A proline in a loop near the N-terminus marks the site on this target, a ParB/Srx family N-terminal domain-containing protein from Hyphomicrobiales. The binder was a 75-residue helical minibinder. All structures and outcomes below were computed, and none was checked by experiment.

Target sequence: MKIKDMGPMDEVFSHVDDVTGETHHFNITAMTKSWKVRTRKTVQIDVLPEVVQFFLEKRGIEQHRVRRLLGVRIETPVLALYWPDGRHLLVDGHHRYVAAGMSGATQIPAKMIPRSIWKEFVITDLPAEDAAMLTKGISGIG

Starting binder: SIEEYAPLFSPEDLAKAKEYMRRMEAHAAAGDRAGLEATVEEGMAQAPPELKAILFRIFKRLVIELLDQIERMQQ

Here is the predicted structure of the unmutated complex.
């Protein structure tokens, strides 16, 4: 998608591909609202302690957001992408994932999104200046 | 800030942009996320095509701050 098709209220998740070095910018708001994502089946994915710890260290987790979710049953699915190398990339719900793991949950609800769908929500014309702003200002997403 | 981009605006467009920003700030001070969103959408829809990218940057920076403000008010 192009930057002209997004609004200032849209949330963005940014990921550096460790194979190509390329940064992908996902419009999470557009993805979450899309018919193609909304109609996907909710599944359960594992909550892994090592992944929780990684998110706490690397994804800018805001502790006050985690604290509000402790002991709360997580019903809103997180969003995870099937990545080309067969790994799963969590792009939405990092605070929910961490809070669930800290509350002792072993699974959470998720929507798994294939490349044929998630590629539509990659922002392809994001200038480097705008990318830095989005990465720094959206710590609760990333 | 919008002043950084002021030379790229006509005086009339700059005044309109500042008025939208004041309205956005007022909604955030009231904890009104829906009003903030509607104001942002209106301002972007009214933007001349040549200014949309600049206004996106200005409004996005402000929205980040204002959403954080609204979230803190919910404590």
């Amino acid at each position: 998608m192009k930057i002209k098709d997004m609004g200032p209220m849209d949330e963005v998740f940014s990921h550096v591909d460790d194979v190509t070095g390329e940064t992908h910018h996902f419009n999470i708001t557009a993805m979450t609202k899309s018919w193609k994502v909304r109609t996907r089946k909710t599944v359960q994915i594992d909550v892994l302690p090592e992944v929780v710890q990684f998110f706490l260290e690397k994804r800018g987790i805001e502790q006050h957001r985690v604290r509000r979710l402790l002991g709360v049953r997580i019903e809103t699915p997180v969003l995870a992408l099937y990545w080309p190398d067969g790994r799963h990339l969590l792009v939405d719900g990092h605070h929910r994932y961490v809070a669930a793991g800290m509350s002792g949950a072993t699974q959470i609800p998720a929507k798994m999104i294939p490349r044929s769908i998630w590629k539509e929500f990659v922002i392809t014309d994001l200038p480097a200046e705008d990318a830095a702003m989005l990465t720094k200002g959206i710590s609760g997403i990333g | 800030s919008i002043e950084e981009y002021a030379p790229l605006f006509s005086p009339e467009d700059l005044a309109k942009a500042k008025e939208y920003m004041r309205r956005m700030e007022a909604h955030a001070a009231a904890g009104d996320r829906a009003g903030l969103e509607a104001t942002v959408e209106e301002g972007m829809a009214q933007a001349p095509p040549e200014l949309k990218a600049i206004l996106f940057r200005i409004f996005k920076r402000l929205v980040i701050e204002l959403l954080d403000q609204i979230e803190r008010m919910q404590q």

At the start, that proline, target Pro8, and its neighbour Met9 lay against binder helix 3 (Leu36, Glu37, Val40, Met44) and helix 4 (Phe56, Phe59, Lys60, Val63, Leu67). Binder Arg57, Lys60 and Arg61 reached a target helix bearing Asp130, Met133 and Leu134. Farther along, binder Glu71 formed salt bridges with target Arg65 and Arg68. This binder was the first reference.

## Design 1: positions 57 and 63

With p.Arg57Phe + p.Val63Trp, predicted binding was much weaker. Binder Arg57 had formed a salt bridge with target Asp130, and Val63 had rested against target Pro8 and Met9. The variant could not be placed reliably, so its contacts are unknown. Lost charge, added bulk or both may have been responsible.

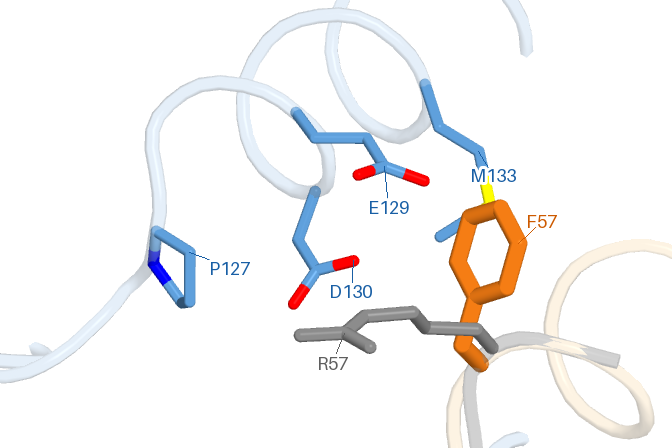
The p.Arg57Phe swap overlaid on the reference pose near target Glu129, Asp130 and Met133, with the old side chain gray, the new one orange and target residues blue. Throughout, dashed lines are the polar contacts of just the one model drawn; the text follows the consensus of the predictions, so the two can differ.

## Design 2: positions 57 and 60

The pair p.Arg57Phe + p.Lys60Trp gave a large predicted loss and an uncertain placement. Binder Lys60 had hydrogen-bonded to the backbone of target Pro8 and Asp10. A rigid indole probably could not reproduce those bonds, and phenylalanine could not keep the salt bridge at 57.

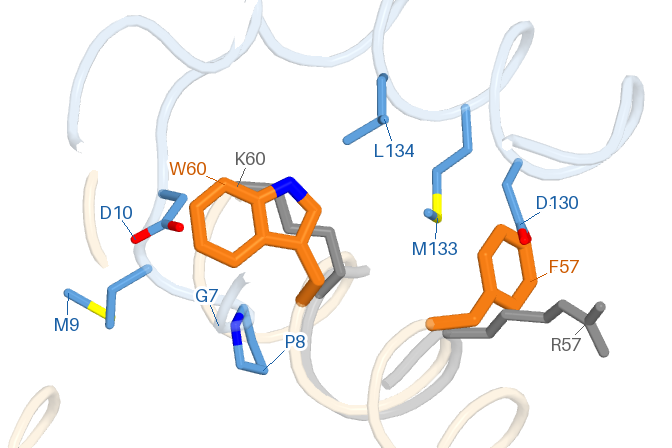
The p.Arg57Phe + p.Lys60Trp swaps overlaid on the reference pose, with target Pro8, Asp10 and Asp130.

## Design 3: positions 5 and 63

The binder carrying p.Tyr5Arg + p.Val63Lys was predicted to bind far worse. Tyr5, in binder helix 1, had no lasting target contact, whereas Val63 faced nonpolar target Pro8 and Met9. Burying a charge there is a plausible cost, but no dependable complex emerged, and the swap at 5 could have disturbed the binder's fold.

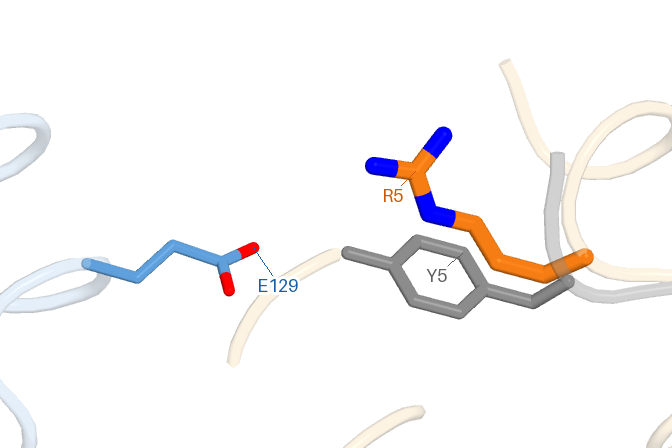
The p.Tyr5Arg swap overlaid on the reference pose, with target Glu129.

## Design 4: positions 37 and 57

Combining p.Glu37Tyr + p.Arg57Lys was expected to hurt badly. Binder Glu37 had lain against target Met9, and Arg57 against target Asp130; the new contacts were unresolved. Keeping a positive charge at 57 was not enough in this pair, perhaps because lysine has less reach or because the tyrosine crowded the loop.

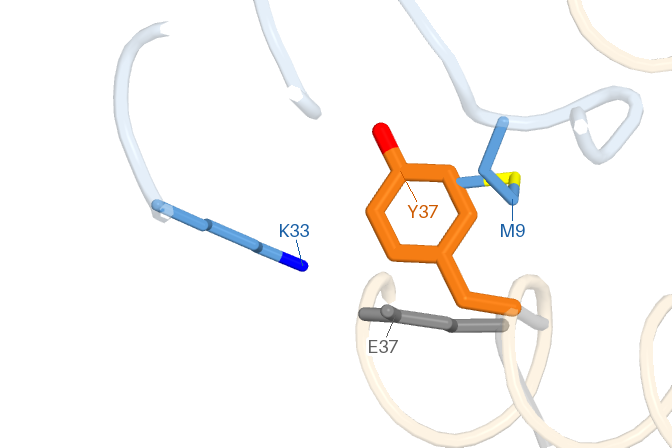
The p.Glu37Tyr swap overlaid on the reference pose, with target Met9 and Lys33.

## Design 5: positions 60 and 71

Predicted binding was weaker with p.Lys60Phe + p.Glu71Trp. Phenylalanine lacks the amine that had bonded to the target loop's backbone, and tryptophan lacks the charge that had paired with target Arg65 and Arg68. Either omission could have mattered, though the model offered no trustworthy arrangement to inspect.

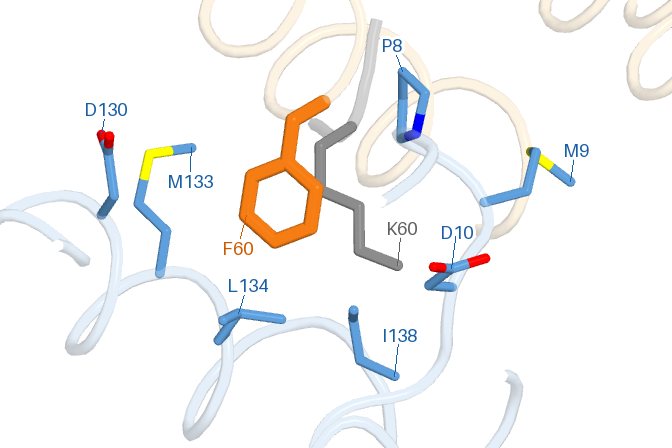
The p.Lys60Phe swap beside target Pro8, Asp10, Met133 and Leu134.

## Design 6: positions 44 and 71

For p.Met44Tyr + p.Glu71Asp, the predicted loss was large. A flexible methionine against target Pro8 became a stiff ring, and the acid facing target Arg65 and Arg68 became shorter. Poor fit and reduced reach are both possible, but the binder's position was too uncertain to tell.

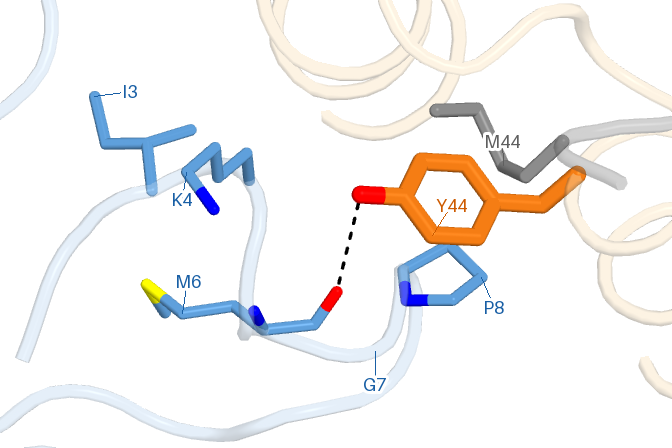
The p.Met44Tyr swap with target Met6, Gly7 and Pro8.

## Design 7: positions 59 and 60

With p.Phe59Tyr + p.Lys60Ser, predicted binding was much stronger. Both new residues touched target Pro8, although serine gave up lysine's backbone hydrogen bonds and its contacts with target Met133 and Leu134. The binder shifted, bringing its Lys52 against target Lys4, and its Ala53 and Arg57 against target Ile3. Binder Asp68 moved away from the like charge of target Glu62, while binder Glu71 lost its bridge to target Arg68.

The new seating may explain the gain, but neither swap can be credited alone. Both were carried forward in the new reference.

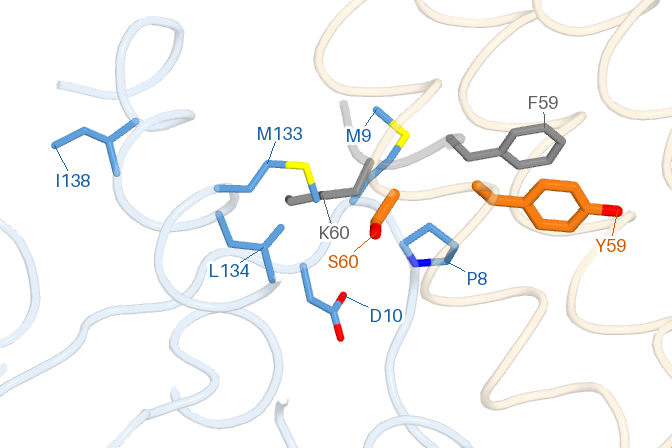
The p.Phe59Tyr + p.Lys60Ser swaps with target Pro8, Met9, Asp10 and Leu134.

## Design 8: positions 40 and 63

Introducing p.Val40Trp + p.Val63Met made predicted binding far weaker. In the reference, binder Val40 met target Pro8 and Met9, and Val63 met that same methionine. The variant had no well-defined placement. Compact valines may leave room for the target loop that larger side chains would take away.

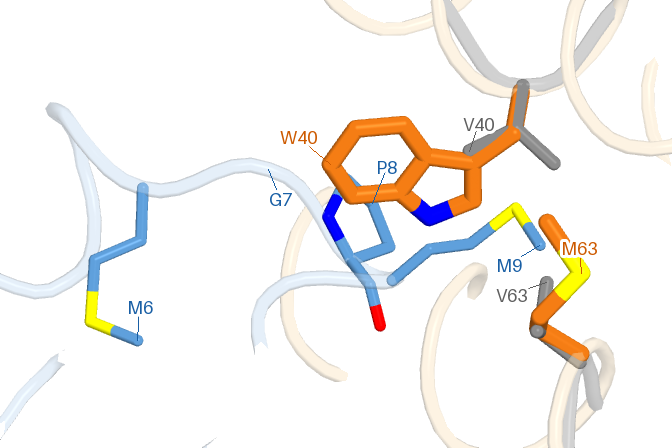
The p.Val40Trp + p.Val63Met swaps overlaid on the reference pose, with target Pro8 and Met9.

## Design 9: position 60

The single swap p.Ser60Arg was predicted to bind better. Serine had touched only target Pro8. Arginine kept that contact, leaned on target Leu134 and hydrogen-bonded to the backbone of Pro8, Asp10 and Leu134. Elsewhere, binder Ile64 gained contact with target Ile138, and binder Arg61 lost a salt bridge to target Glu129.

Arginine's length and broad hydrogen-donating tip probably suited the gap between the target's loop and helix, letting it hold both. This design became the reference, with Tyr59 retained.

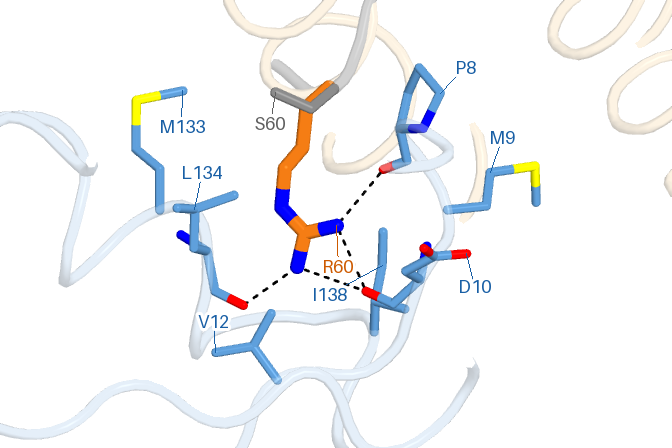
The p.Ser60Arg swap among target Pro8, Asp10, Leu134 and Ile138.

## Design 10: positions 56 and 64

The swaps p.Phe56Tyr + p.Ile64Tyr brought a large predicted loss. Binder Phe56 had nestled among target Ile3, Met6, Gly7, Pro8 and Leu134, while Ile64 lay on target Met133 and Ile138. Both surfaces are mostly nonpolar and may accommodate a hydroxyl poorly, though the tyrosines' own contacts could not be established.

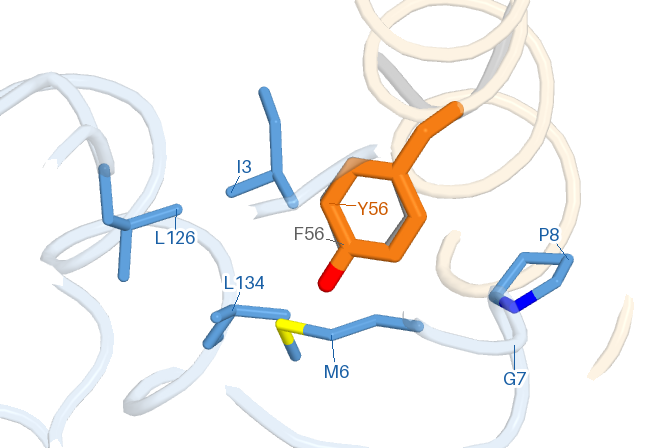
The p.Phe56Tyr swap among target Ile3, Met6, Pro8 and Leu134.

## Design 11: position 37

On its own, p.Glu37Gly was expected to hurt greatly. Glutamate had rested on target Met9, which glycine only grazed. Binder Lys52, Ala53 and Arg57 lost their contacts with target Lys4 or Ile3, although binder Glu71 gained a hydrogen bond to target His64. Glycine may have both removed useful surface and loosened helix 3, with effects across the interface.

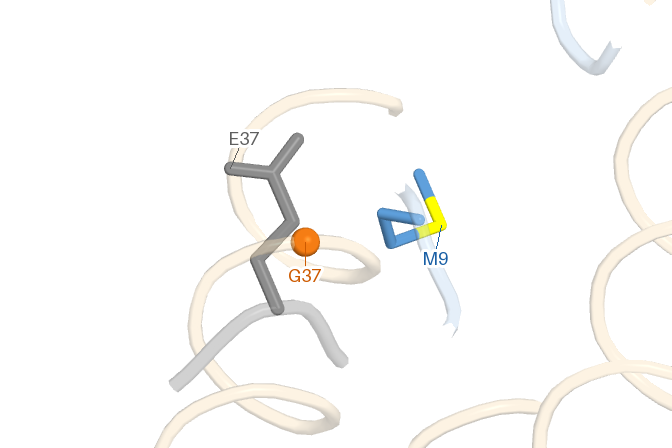
The p.Glu37Gly swap beside target Met9.

## Design 12: positions 56 and 64

After p.Phe56Met + p.Ile64Trp, the binder was predicted to bind much worse. The swaps removed the flat ring beside target Gly7 and Pro8 and added bulk where isoleucine had met target Met133 and Ile138. Both residues remained hydrophobic, suggesting that shape matters too, but there was no reliable complex to confirm this.

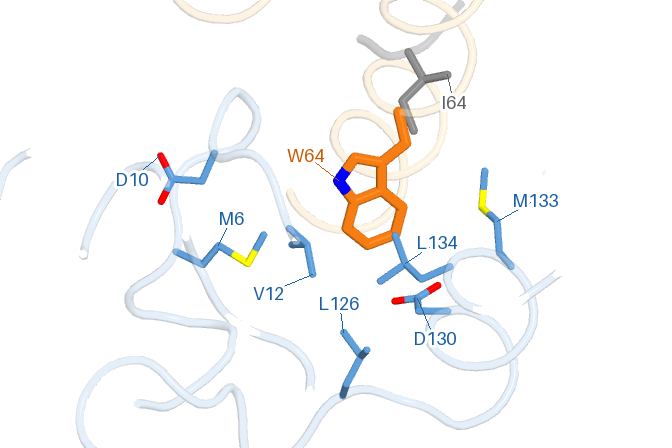
The p.Ile64Trp swap with target Asp10, Val12, Met133 and Leu134.

## Design 13: positions 56 and 57

With p.Phe56Leu + p.Arg57Leu, the predicted loss was substantial. Binder Leu56 still touched target Ile3, Met6 and Pro8, but no longer Gly7 or Leu134. Binder Leu57 lay against target Ile3, Pro127 and Asp130, without arginine's salt bridges to Glu129 and Asp130. Binder Tyr59 and Arg60 also lost their packing against target Pro8, and binder Ile64 traded target Ile138 for Gly137. An underfilled hollow and lost charge pairing could each have contributed.

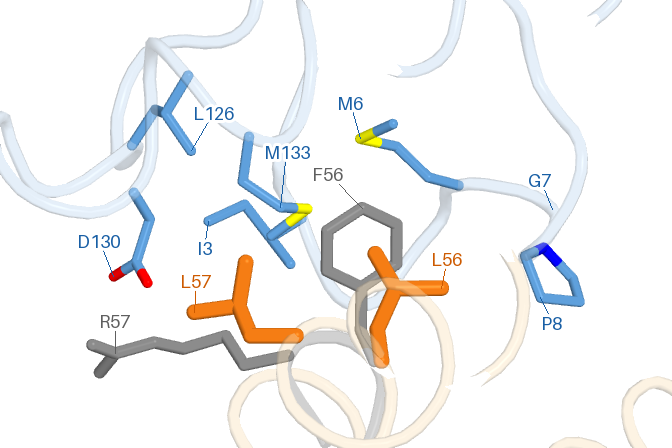
The p.Phe56Leu + p.Arg57Leu swaps with target Ile3, Met6, Pro8 and Asp130.

## Design 14: position 56

By itself, p.Phe56Arg left predicted binding far weaker, with no clear docking position. It put a charge where the phenyl ring had been surrounded by target Ile3, Met6, Pro8 and Leu134. Arginine would probably have to shed water there without finding an acidic partner.

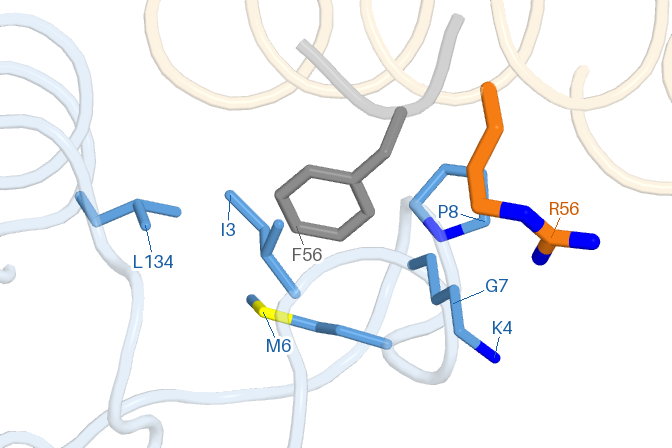
The p.Phe56Arg swap among target Ile3, Met6, Pro8 and Leu134.

## Design 15: positions 40 and 64

Together, p.Val40Phe + p.Ile64Tyr were expected to hurt severely. Rings replaced the branched side chains that had met target Pro8 and Met9 on one side, and Met133 and Ile138 on the other. Crowding is a reasonable guess, although the model did not settle on an interface.

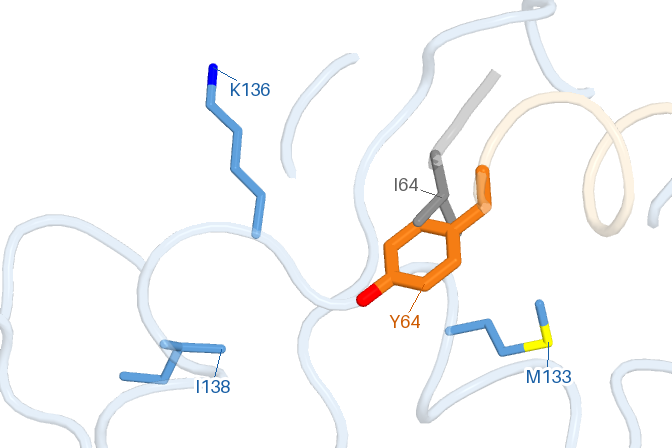
The p.Ile64Tyr swap near target Met133, Lys136 and Ile138.

## Design 16: positions 57 and 61

The p.Arg57His + p.Arg61Tyr variant was predicted to bind far worse. Both new rings touched target Met133, but the arginines' salt bridges to the target's Glu129 and Asp130 patch were gone. Binder contacts with target Ile3 and Lys4 disappeared, as did that of Ile64 with target Met133, while binder Glu71 and Gln75 picked up target His64. The arginines may have helped hold helix 4 in register.

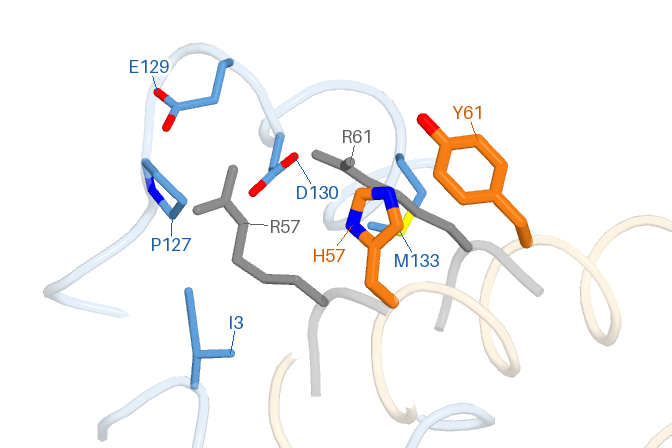
The p.Arg57His + p.Arg61Tyr swaps with target Glu129, Asp130 and Met133.

## Design 17: position 33

The lone swap p.Arg33Trp produced a large predicted loss. Arg33, in binder helix 3, had only brushed target Met9, and the tryptophan variant could not be positioned with any certainty. So marginal a contact does not explain the result.

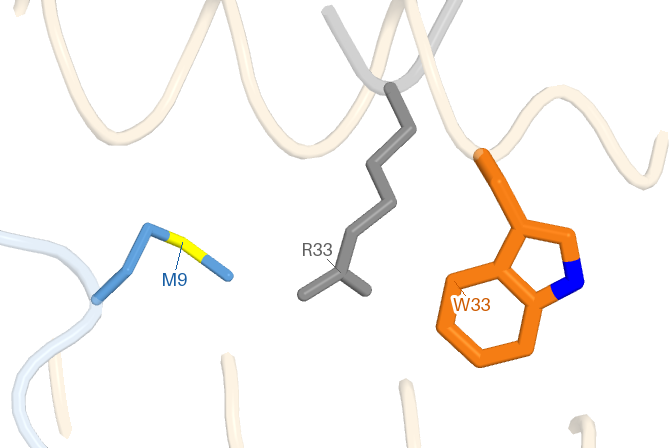
The p.Arg33Trp swap near target Met9.

## Design 18: positions 56 and 60

For p.Phe56Leu + p.Arg60Tyr, predicted binding was much weaker. Leucine offers less surface to the hollow around target Pro8, and tyrosine is unlikely to match arginine's bonds to the backbone of target Pro8, Asp10 and Leu134. Both explanations are inferences, since the variant's placement was unreliable.

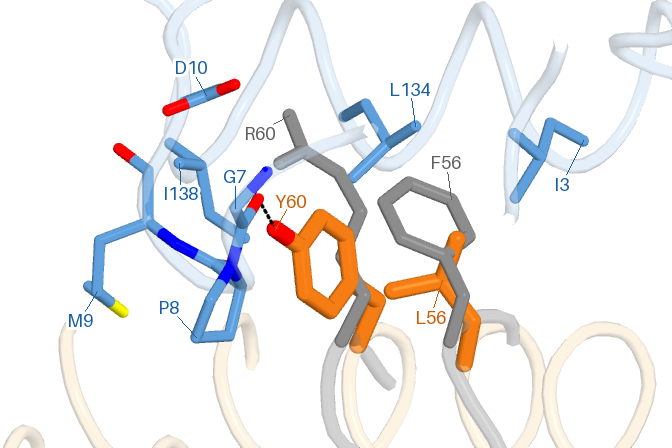
The p.Phe56Leu + p.Arg60Tyr swaps with target Ile3, Pro8, Asp10 and Leu134.

## The resulting binder

The best overall was design 9, which differed from the start by p.Phe59Tyr + p.Lys60Arg. It was predicted to bind far better than the starting binder, and its interface was modelled with confidence.

Final sequence: SIEEYAPLFSPEDLAKAKEYMRRMEAHAAAGDRAGLEATVEEGMAQAPPELKAILFRIYRRLVIELLDQIERMQQ

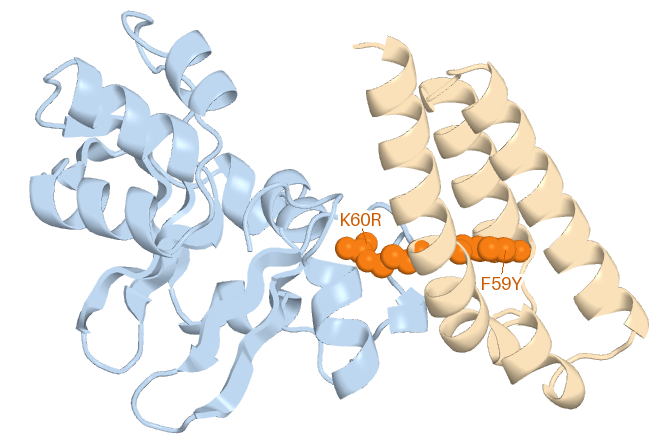
The whole final complex, with the target pale blue, the binder pale orange and the changed side chains, Tyr59 and Arg60, as orange spheres.

## What the predictions favor

The predictions favor a close nonpolar fit around target Pro8 and Met9. Binder Phe56 filled the hollow beside the proline, and every design replacing it brought a predicted loss, though only arginine was tried alone. Binder Val40, Met44, Val63 and Leu67 lined the loop, while Ile64 covered target Met133 and Ile138. Position 37 appears to need a side chain that reaches target Met9. Binder Tyr59 is worth keeping against the proline, although its hydroxyl was never assessed separately.

Around that core, the predictions favor arginines. At binder position 60, arginine linked the backbones of the target's loop and helix and was predicted to bind better than serine; it was never compared directly with lysine. At 57 and 61, arginines complemented the acidic patch of target Glu129 and Asp130, though all swaps there came in pairs.

The changes to avoid are a charge at binder position 56, glycine at 37 and tryptophan at 33. On the less direct evidence of paired swaps, the predictions also disfavor aromatic rings at 57, 60 and 61, and extra bulk at 40, 63 and 64, where compact aliphatic side chains seem to suit this target.